A walk-through of one antibody interface on an AP2 domain-containing protein

The most distinctive residue of this site was a tryptophan on a target helix that also carried a row of acidic side chains. It offered a binder a broad aromatic surface beside strong negative charge. The target was a bacterial AP2 domain-containing protein, possibly one domain of a longer chain.

Target sequence: MATLEKNPPVHKIQNGRVQASIWEQTSEKGKFLSVTFKIGYQQQSEWKNGHSYQAHELDALIDTAIDAKEWMRQHRLSKAKAA

The binder was an antibody Fv, a heavy and a light variable domain. Residues are numbered straight along each chain, not by an antibody scheme.

Starting binder, heavy then light: VH: EVQLVESGGGLVQPGGSLRLSCAASGYTFSIFSIHWVRQAPGKGLEWVGMIYPSYGNTRFNPNFKDRFTISADTSKNTAYLQMNSLRAEDTAVYYCATRLEPNTAFDYWGQGTLVTVSS VL: DIQMTQSPSSLSASVGDRVTITCKSSQSLQLIDSDDNGLAWYQQKPGKAPKLLIYWASTLQSGVPSRFSGSGSGTDFTLTISSLQPEDFATYYCQQYYQTERTFGQGTKVEIK

In silico complex, binder last:
């Protein structure tokens, strides 16, 4: 259960029209990272975001998920460096 | 520090095959994608393809997909470019490149290895 | 897929000149809900591998002299060298990394005269 904090994501990753946002969350057990994904498209010069994917969009989602997973793994270890 | 070293280039006849190696050190090889970029003599840069080493997923410039394959051996910190059915237009310096942050530009390049396809 | 067109193909300039190189993409490189654009500039000297100068269209890579700057958004981008130095003789490439399939511009050769 994450607290309601109005913080921007700590990191973003994008491949094509698929974007991952990585968030620092706080729970009763401490801090952890989570990730959300969205796919964007332009309709009449406005960006619209969605959560469903056609088959040809799955490669971008897979790549973005790999990138996010590896970033989160790396930075989970590096958070222990608080002086 | 971060180093990428290509090897395996040389002279090959049209229709032949050649395997290039990209040996990586100074960073966690399995985490970051490895890309192959080539440059024909006097010409510009052309992206060939890439691999995610731990996952094995590859992406290719469509012009090469049927003739070239990319693999990696994480136990040796090495990526490979297998080139088959080589043609004269494949003559180029082949670079490997990576970046330490996901989905950013290439901040590390090897020095390249020359492949000459000559009839 | 995404085509990158550079201009000019080559130019000659004197030490101290302001030099601009343009790069146009066949589709927008702007990230979703962001001012960031997936575009980089590289410098390549004869016989050497390319060197990253600029990423995210306008962010200077560490160790790159401040006379280099990048600008632009969407489909139109510019690399500027504010006061050309003798060591800036090189070929310059733009590159999109909006998609996993990277593409490069054709290159711009800068000759010092």
């Amino acid at each position: 259960m994450a607290t309601l904090e109005k913080n921007p994501p700590v990191h973003k990753i994008q491949n094509g029209r698929v974007q991952a946002s990585i968030w620092e969350q706080t729970s009763e057990k401490g801090k952890f990272l989570s990730v959300t994904f969205k796919i964007g498209y332009q309709q009449q010069s406005e960006w619209k975001n969605g959560h469903s994917y056609q088959a040809h969009e799955l490669d971008a989602l897979i790549d973005t998920a790999i990138d996010a997973k590896e970033w989160m793994r790396q930075h989970r270890l590096s958070k222990a460096k608080a002086a | 520090e971060v180093q990428l070293v290509e090897s395996g280039g040389g002279l090959v006849q049209p229709g032949g095959s050649l395997r290039l190696s990209c040996a990586a050190s100074g960073y966690t090889f399995s985490i970051f994608s490895i890309h192959w970029v080539r440059q024909a003599p006097g010409k510009g840069l052309e992206w060939v393809g890439m691999i995610y080493p731990s996952y094995g997923n590859t992406r290719f410039n469509p012009n090469f997909k049927d003739r070239f394959t990319i693999s990696a051996d994480t136990s040796k910190n090495t990526a490979y470019l297998q080139m088959n059915s080589l043609r004269a237009e494949d003559t180029a310096v082949y670079y490997c490149a990576t970046r330490l942050e996901p989905n950013t530009a290439f901040d590390y390049w090897g020095q390249g290895t020359l492949v000459t396809v000559s009839s | 897929d995404i085509q990158m067109t550079q201009s000019p193909s080559s130019l000659s300039a004197s030490v101290g000149d302001r030099v601009t190189i343009t790069c146009k993409s066949s589709q927008s490189l702007q990230l979703i809900d962001s001012d960031d654009n997936g575009l980089a500039w590289y410098q390549q000297k004869p016989g050497k591998a390319p060197k990253l100068l600029i990423y995210w269209a306008s962010t200077l890579q560490s160790g790159v002299p401040s006379r280099f700057s990048g600008s632009g958004s969407g489909t139109d981008f510019t690399l500027t060298i504010s006061s050309l130095q003798p060591e800036d003789f090189a070929t310059y490439y733009c590159q999109q990394y909006y998609q996993t399939e990277r593409t490069f511009g054709q290159g711009t050769k800068v000759e010092i005269k």

The structures, and every change in binding described here, are what a computational model predicts; none of it was observed in an experiment.

The tryptophan is W71. Its helix also bore D59, D63, D67 and E70, with the greasy I62 and I66 among them and the basic K69 and R73 close by. Strand residues H11 to N15 and the loop residues G16 and R17 completed much of the surface. In the starting model, heavy R59 paired with D59 and D63, heavy R99 paired with D67, and heavy Y52 lay against D63, I66 and D67. On the light chain, I32 sat among Q14, Q19, K38, G40 and W47, D33 paired with K38, and Y98 held G16.

The first variant carried light Q30V, a substitution in CDR-L1. Q30 only grazed the target's W47. The substitution was predicted to leave the complex with the target unchanged, so the best design so far was still the starting one. V30 also just grazed W47, while heavy I31 lost its packing on R73 and light T100 its hydrogen bond to N15. The likely reason is that position 30 lay at the edge of the interface, where the switch from polar to greasy had little to act on.

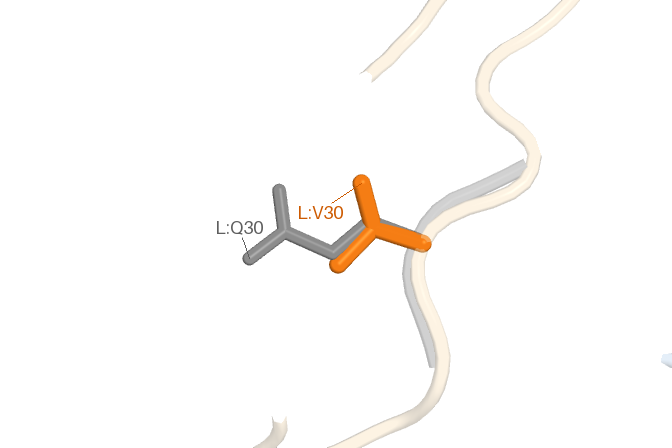
Light Q30V, with the old side chain in gray and the new one in orange; no target residue, which would be blue, is close enough to be drawn. The close-ups each come from a single predicted structure, whose polar contacts are dashed; the text goes by what most predictions agree on, which may be fewer bonds.

The next variant joined two heavy-chain substitutions, Y55E/P102W. Y55, in CDR-H2, packed on I66 and hydrogen-bonded to K69 and E70. P102, in CDR-H3, packed on I13, D67 and W71. Against the target, the pair was predicted to make for a better binder, and it became the best design so far. E55 formed a salt bridge with K69 but also sat near the like-charged E70. W102 spread over H11, D67, E70 and W71. Elsewhere, heavy N57 now packed on I66, light T100 packed on D63, and heavy I31 moved from R73 to Q74. The new charge pair and the larger aromatic surface could each have helped, but made together they cannot be given separate credit.

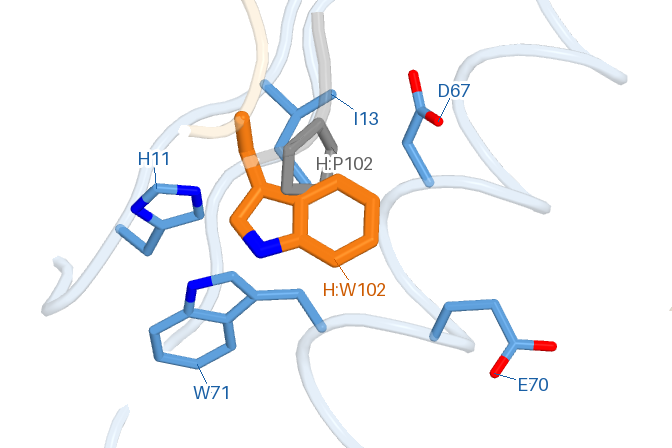
Heavy P102W, shown with target residues H11, I13, D67, E70 and W71.

Heavy F32Y came next, in CDR-H1. F32 had no steady contact with the target in the best design so far. The predicted affinity conferred by F32Y equaled that of the best design so far, which was kept. Y32 hydrogen-bonded to Q74, but heavy N103 lost both its hydrogen bond to the backbone of Q14 and its packing there. The new polar contact may simply have been offset by the lost one.

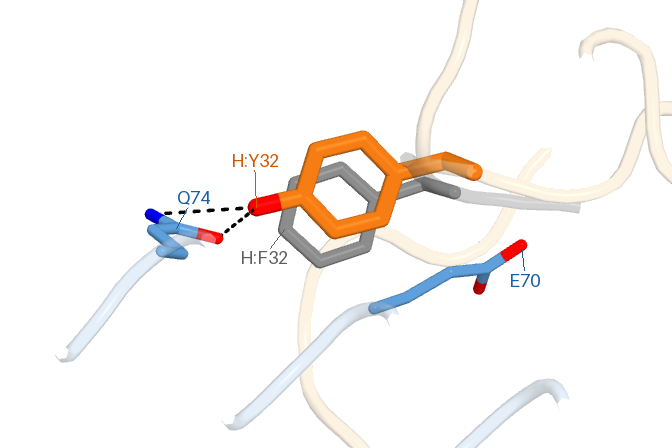
Heavy F32Y, shown with target residues E70 and Q74.

The following variant was light T100I, in CDR-L3. T100 hydrogen-bonded to N15 and D63 and packed on D63. Following T100I, the target was predicted to be bound worse than by the best design so far, and the substitution was dropped. I100 packed on N15, A60 and D63, and heavy E55 no longer packed on K69. Isoleucine has no side-chain group that can hydrogen-bond, which probably left the polar N15 and D63 poorly satisfied.

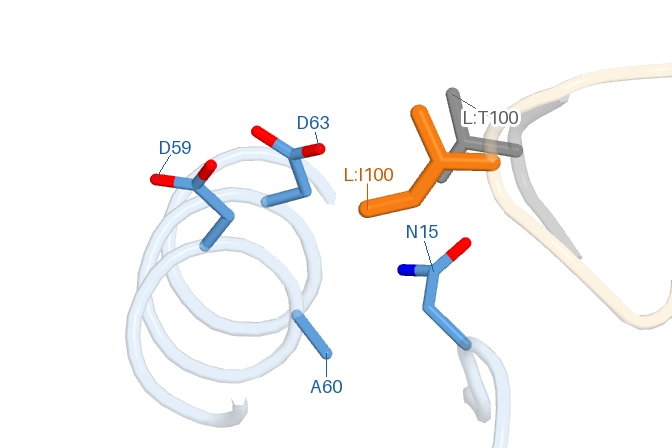
Light T100I, shown with target residues N15, D59, A60 and D63.

Two light-chain substitutions were then made together, Y98N/T100L, both in CDR-L3. Y98 hydrogen-bonded to G16 backbone to backbone, added a side-chain hydrogen bond to the backbone of G16, and packed on that glycine. T100 had the same contacts with N15 and D63 as before. With the best design so far as the point of comparison, the predicted binding outcome was a loss, and neither substitution was carried forward. The model did not place the new complex reliably, so the contacts of N98 and L100 cannot be read. Leucine, like isoleucine, cannot hydrogen-bond through its side chain, which may have contributed, but the share due to Y98N is unknown.

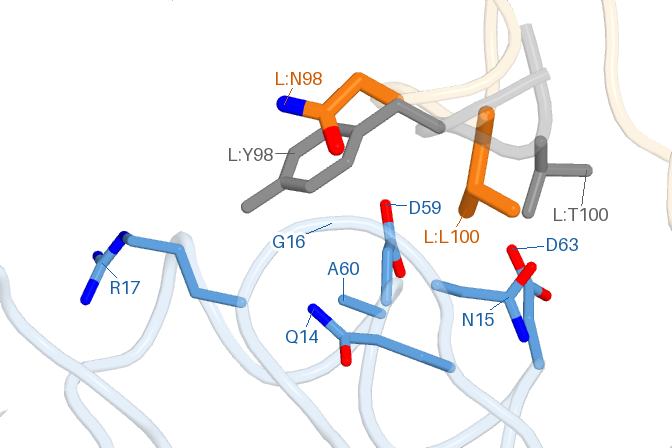
Light Y98N and T100L laid onto the earlier design's pose, with target residues including N15, G16, A60 and D63.

Heavy S54R followed, in CDR-H2. S54 did no more than brush E70. According to the prediction, S54R made the binder better at holding the target, and R54 was carried forward in a new best design so far. R54 formed a salt bridge with E70 and packed on R73, despite the like charge there; heavy N103 lost its packing on Q14. The attraction to E70 probably outweighed the repulsion from R73.

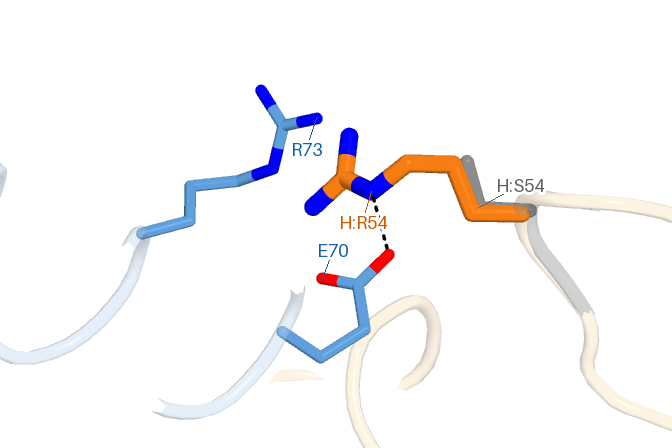
Heavy S54R, shown with target residues E70 and R73.

The next variant changed two positions of the same loop, heavy R54I/N57Y. R54 held E70 by its salt bridge and packed on R73, while N57 packed on I66. The pair was predicted to destabilize the complex with the target, so R54 and N57 stayed. I54 merely skimmed E70 and R73. Y57 hydrogen-bonded to D59 and packed on I62 and I66, and heavy W102 and N103 gained contacts around I13, Q14 and D67. Against that, heavy Y52 and R59 lost hydrogen bonds to the backbones of D63 and D59, and light T100 lost its hydrogen bond to N15. Losing the positive charge opposite E70 is a plausible cause, though the effect of N57Y was not isolated.

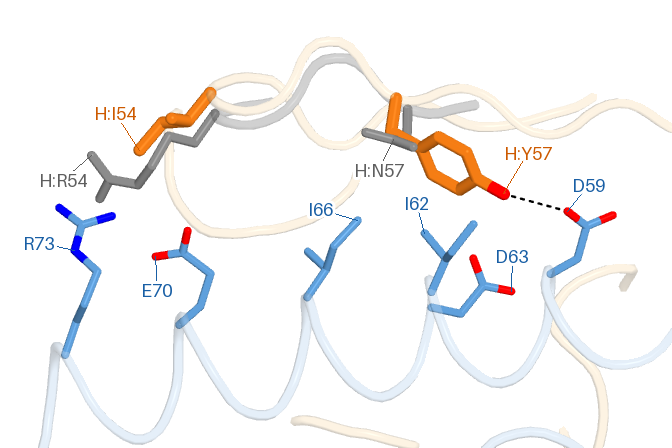
Heavy R54I and N57Y, with target residues including D59, I62, I66, E70 and R73.

Light I32H returned to CDR-L1. The backbone of I32 hydrogen-bonded to Q14 and Q19, and its side chain packed among Q14, Q19, K38, G40 and W47. Against the target, I32H was predicted to make for a much worse binder, and I32 was retained. No trustworthy placement emerged for H32, so its contacts are unknown. A likely reason is that histidine, more polar than isoleucine, was a poor replacement for a greasy side chain with so many packing partners.

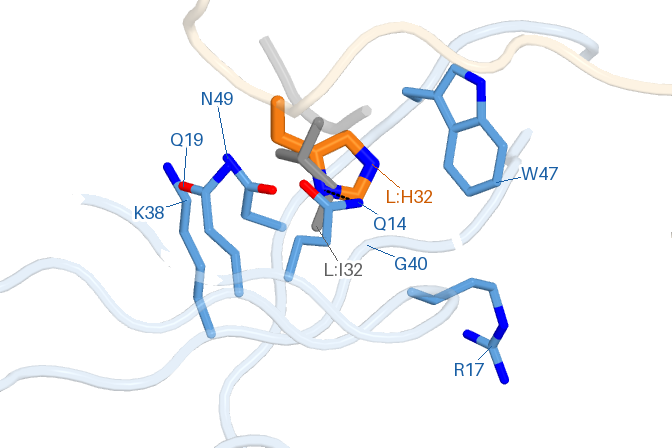
Light I32H, with target residues including Q14, Q19, K38, G40 and W47.

Another pair in heavy CDR-H2 came next, N57L/R59Y. N57 packed on I66. R59 made salt bridges with D59 and D63, packed on D59, and hydrogen-bonded through its side chain to the backbone of D59. The predicted affinity conferred by the pair trailed that of the best design so far by a wide margin, and both substitutions were discarded. Here too the modelled position of the binder was too uncertain to give contacts for L57 or Y59. Tyrosine carries no positive charge to answer D59 and D63, which may explain much of the loss, but N57L was changed at the same time.

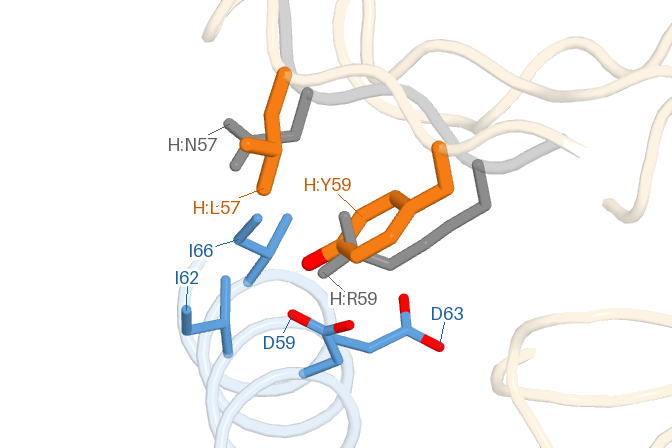
Heavy N57L and R59Y, shown with target residues D59, I62, D63 and I66.

The variant after that combined heavy I31K in CDR-H1 with heavy W102Y in CDR-H3. I31 packed on Q74, and W102 packed on H11, D67, E70 and W71. Following I31K/W102Y, the target was predicted to be bound as well as by the best design so far, which did not change. K31 packed on E70 and Q74, and Y102 kept H11 and W71 but not D67 or E70. Light T100 lost its packing on D63. Tyrosine preserved an aromatic ring at position 102, which may have been enough, although an effect of I31K could be hidden in the balance.

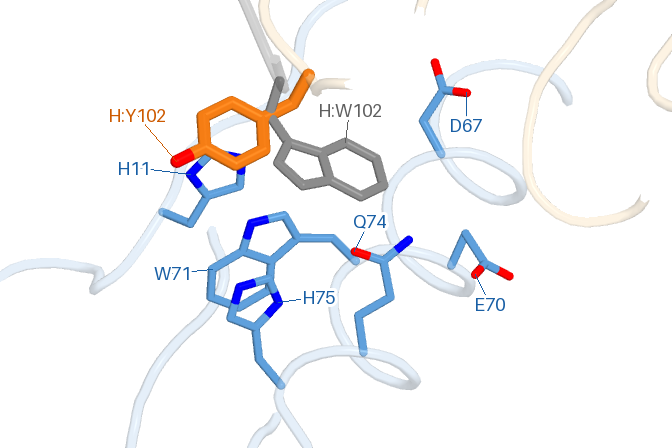
Heavy W102Y, with target residues including H11, D67, E70, W71 and Q74.

Heavy F29S was a single substitution in CDR-H1. F29 made no steady contact with the target. With the best design so far as the point of comparison, the predicted binding outcome was a large gain, and S29 joined the best design so far. The backbone of S29 hydrogen-bonded to R73 and that of the neighboring S30 to Q74, while heavy F32 now packed on D67 and E70. Heavy E55 lost its packing on K69, and W102 its packing on E70. The smaller, polar serine may have let this loop settle closer to the helix; the new hydrogen bonds themselves came from the backbone, not the serine side chain.

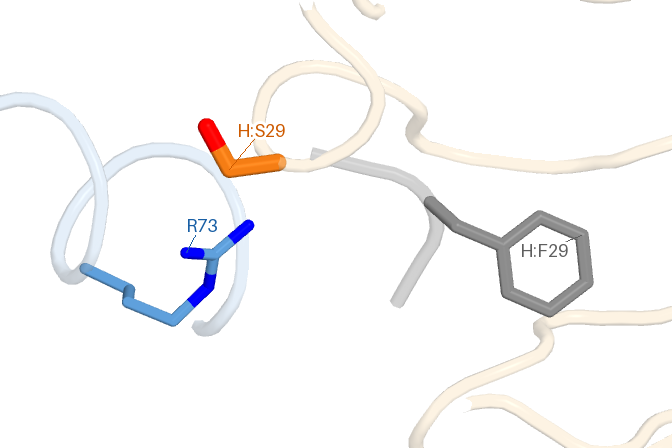
Heavy F29S, with the old binder laid onto the new pose and target residue R73 drawn.

Next door, the following variant carried heavy S30V. S30 touched the target through its backbone hydrogen bond to Q74. According to the prediction, S30V made the binder no better or worse at holding the target, and S30 was kept. V30 retained the backbone hydrogen bond and added packing on Q74. Because the main contact did not depend on the side chain, the exchange probably had little to disturb.

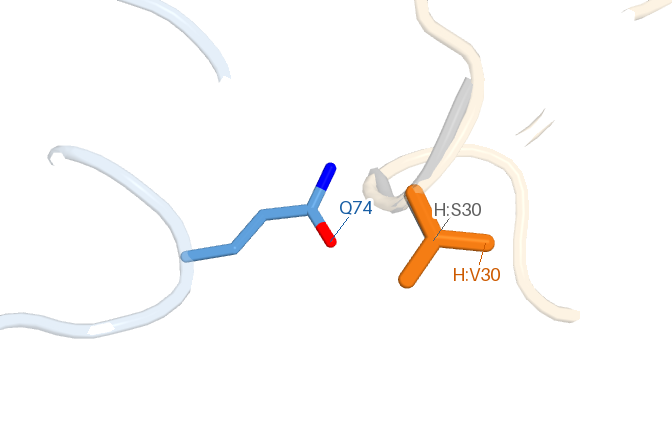
Heavy S30V, shown with target residue Q74.

Heavy Y52L altered the center of CDR-H2. Y52 packed on D63, I66 and D67, and its side chain hydrogen-bonded to D67 and to the backbone of D63. The substitution was predicted to destabilize the complex with the target severely, and Y52 remained in place. L52 packed on I66 alone. Leucine supplies neither an aromatic ring nor a hydroxyl, and the loss of one or both probably cost the contacts with the two aspartates.

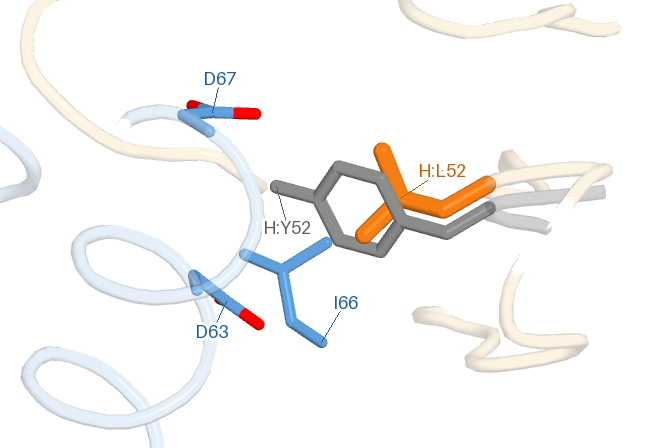
Heavy Y52L, shown with target residues D63, I66 and D67.

Heavy E55Y put back the residue the starting design had at this position. E55 packed on I66 and E70 and paired with K69, with its charge close to that of E70. Against the target, E55Y was predicted to make for an unchanged binder, so E55 stayed. Y55 packed on I66, K69 and E70 and hydrogen-bonded to E70. Light D33 gained packing on W47, while heavy Y52 lost its hydrogen bond to the backbone of D63, heavy R54 its packing on E70, and light I32 its packing on R17. Tyrosine gave up the charge pair with K69 but also removed the repulsion from E70, and the two may have roughly canceled.

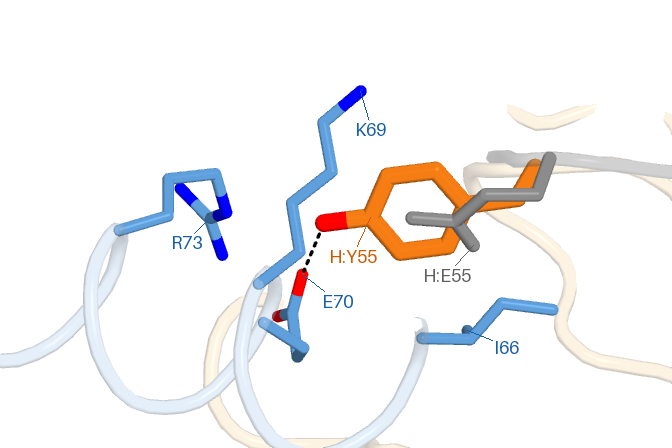
Heavy E55Y, shown with target residues I66, K69, E70 and R73.

Light Q99R was next, in CDR-L3. Q99 barely reached G16. The predicted affinity conferred by Q99R equaled that of the best design so far, and Q99 was kept. R99 came no closer to G16 than the glutamine had. Glycine has no charged side chain for an arginine to pair with, which may be why the added charge brought nothing.

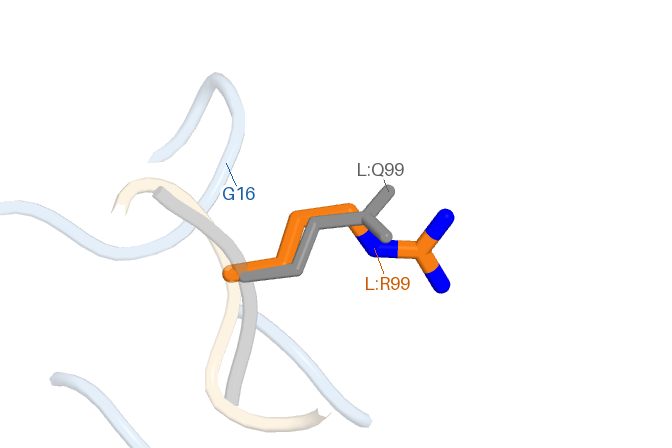
Light Q99R, shown with target residue G16.

The next variant paired two substitutions already seen separately, heavy F32Y/E55Y. By this stage F32 packed on D67, E70, W71 and Q74, and E55 still paired with K69. Following F32Y/E55Y, the target was predicted to be bound as well as by the best design so far, which stood. Y32 kept D67, E70 and W71 but lost Q74. Y55 again packed on I66, K69 and E70 and hydrogen-bonded to E70, while heavy R54 lost its packing on E70. Both phenylalanine and tyrosine present an aromatic ring at position 32, which may be why the exchange was tolerated.

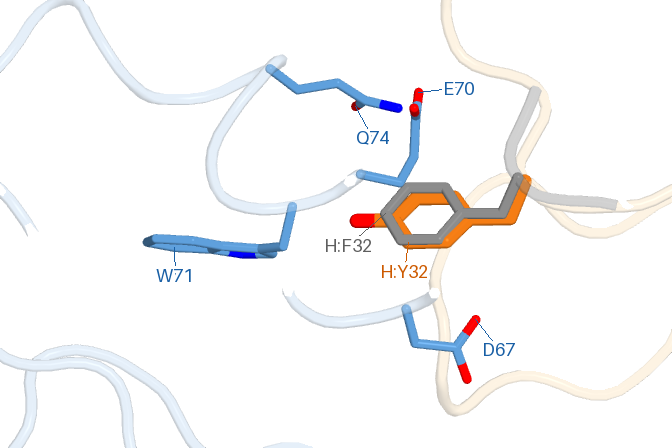
Heavy F32Y, from the variant that also carried E55Y, shown with target residues D67, E70, W71 and Q74.

Heavy W102H revisited CDR-H3. W102 now packed on H11, I13 and Q14. With the best design so far as the point of comparison, the predicted binding outcome was a wash, and W102 was retained. H102 packed on I13 and D67. Histidine is smaller than tryptophan but still aromatic, and that may have sufficed here.

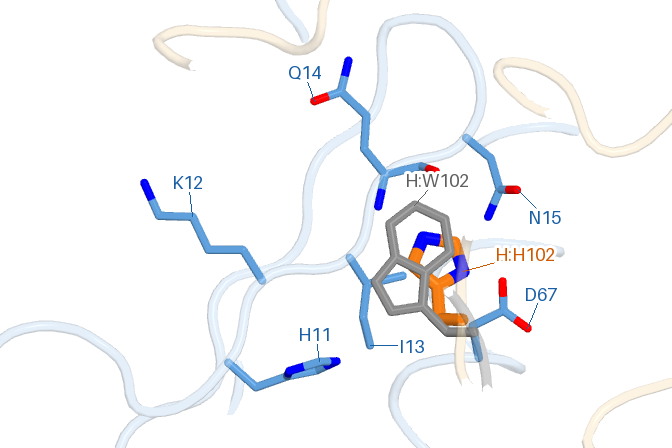
Heavy W102H, with target residues including H11, I13, Q14 and D67.

Heavy Y52F then removed only the hydroxyl from the central tyrosine. Y52 had its hydrogen bonds to D67 and the backbone of D63, along with its packing on D63, I66 and D67. According to the prediction, Y52F made the binder no better or worse at holding the target, and Y52 was kept. F52 packed on D63 and I66. Light D33 gained packing on W47, heavy R54 lost its packing on E70, heavy E55 moved away from the like charge of E70, and light I32 lost R17. Set beside the severe predicted loss with leucine, this suggests that the ring mattered more than the hydroxyl.

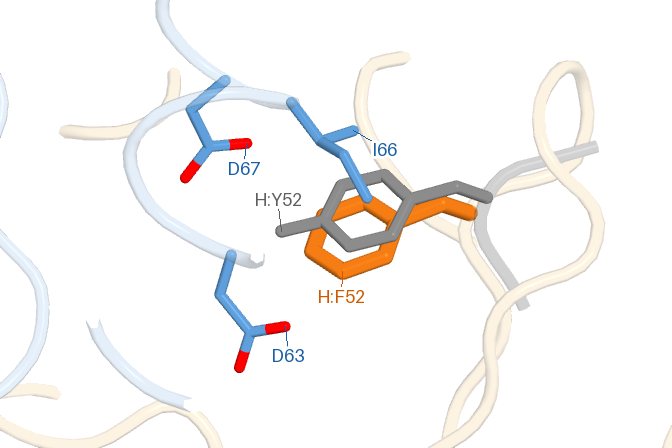
Heavy Y52F, shown with target residues D63, I66 and D67.

The overall best was therefore the design completed by F29S. It carried four heavy-chain substitutions, F29S, S54R, Y55E and P102W, with the light chain unchanged. It was predicted to bind far better than the starting design.

Final binder, heavy then light: VH: EVQLVESGGGLVQPGGSLRLSCAASGYTSSIFSIHWVRQAPGKGLEWVGMIYPREGNTRFNPNFKDRFTISADTSKNTAYLQMNSLRAEDTAVYYCATRLEWNTAFDYWGQGTLVTVSS VL: DIQMTQSPSSLSASVGDRVTITCKSSQSLQLIDSDDNGLAWYQQKPGKAPKLLIYWASTLQSGVPSRFSGSGSGTDFTLTISSLQPEDFATYYCQQYYQTERTFGQGTKVEIK

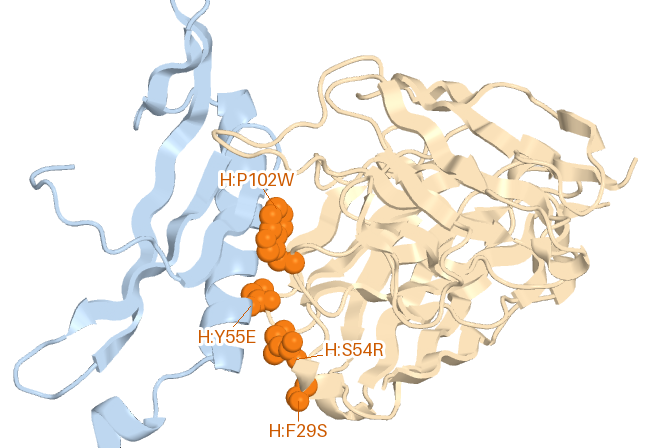
The whole final complex, with the target in pale blue, the binder in pale orange, and the side chains that differ from the start as orange spheres.

What this target wants, as far as the predictions show, is a heavy chain that answers its acidic helix. They favor an arginine at heavy 54, opposite E70, and an aromatic ring at heavy 52, where tyrosine and phenylalanine were level and leucine was far worse. Arginine at heavy 59 suits D59 and D63, although its replacement was tried only alongside N57L. Heavy R99, paired with D67, was never varied; keeping it is sensible but untested. In CDR-H1, serine was strongly favored over phenylalanine at heavy 29, serine and valine were equivalent at 30, and either phenylalanine or tyrosine served at 32.

Heavy 55 and 102 call for more caution. Y55E and P102W helped as a pair, yet tyrosine later matched glutamate at 55, and histidine matched tryptophan at 102. An aromatic residue at 102 is a reasonable choice, but the source of the pair's gain remains open.

On the light chain, the predictions favor a greasy isoleucine at 32 and a small side chain able to hydrogen-bond, such as threonine, at 100. Y98 is best kept for its contacts with G16, though it was changed only together with T100. Light 30 and 99 tolerated substitution and offered little to gain. The main things to avoid are histidine at light 32, leucine at heavy 52, purely greasy side chains at light 100, and the loss of positive charge facing the helix's acids.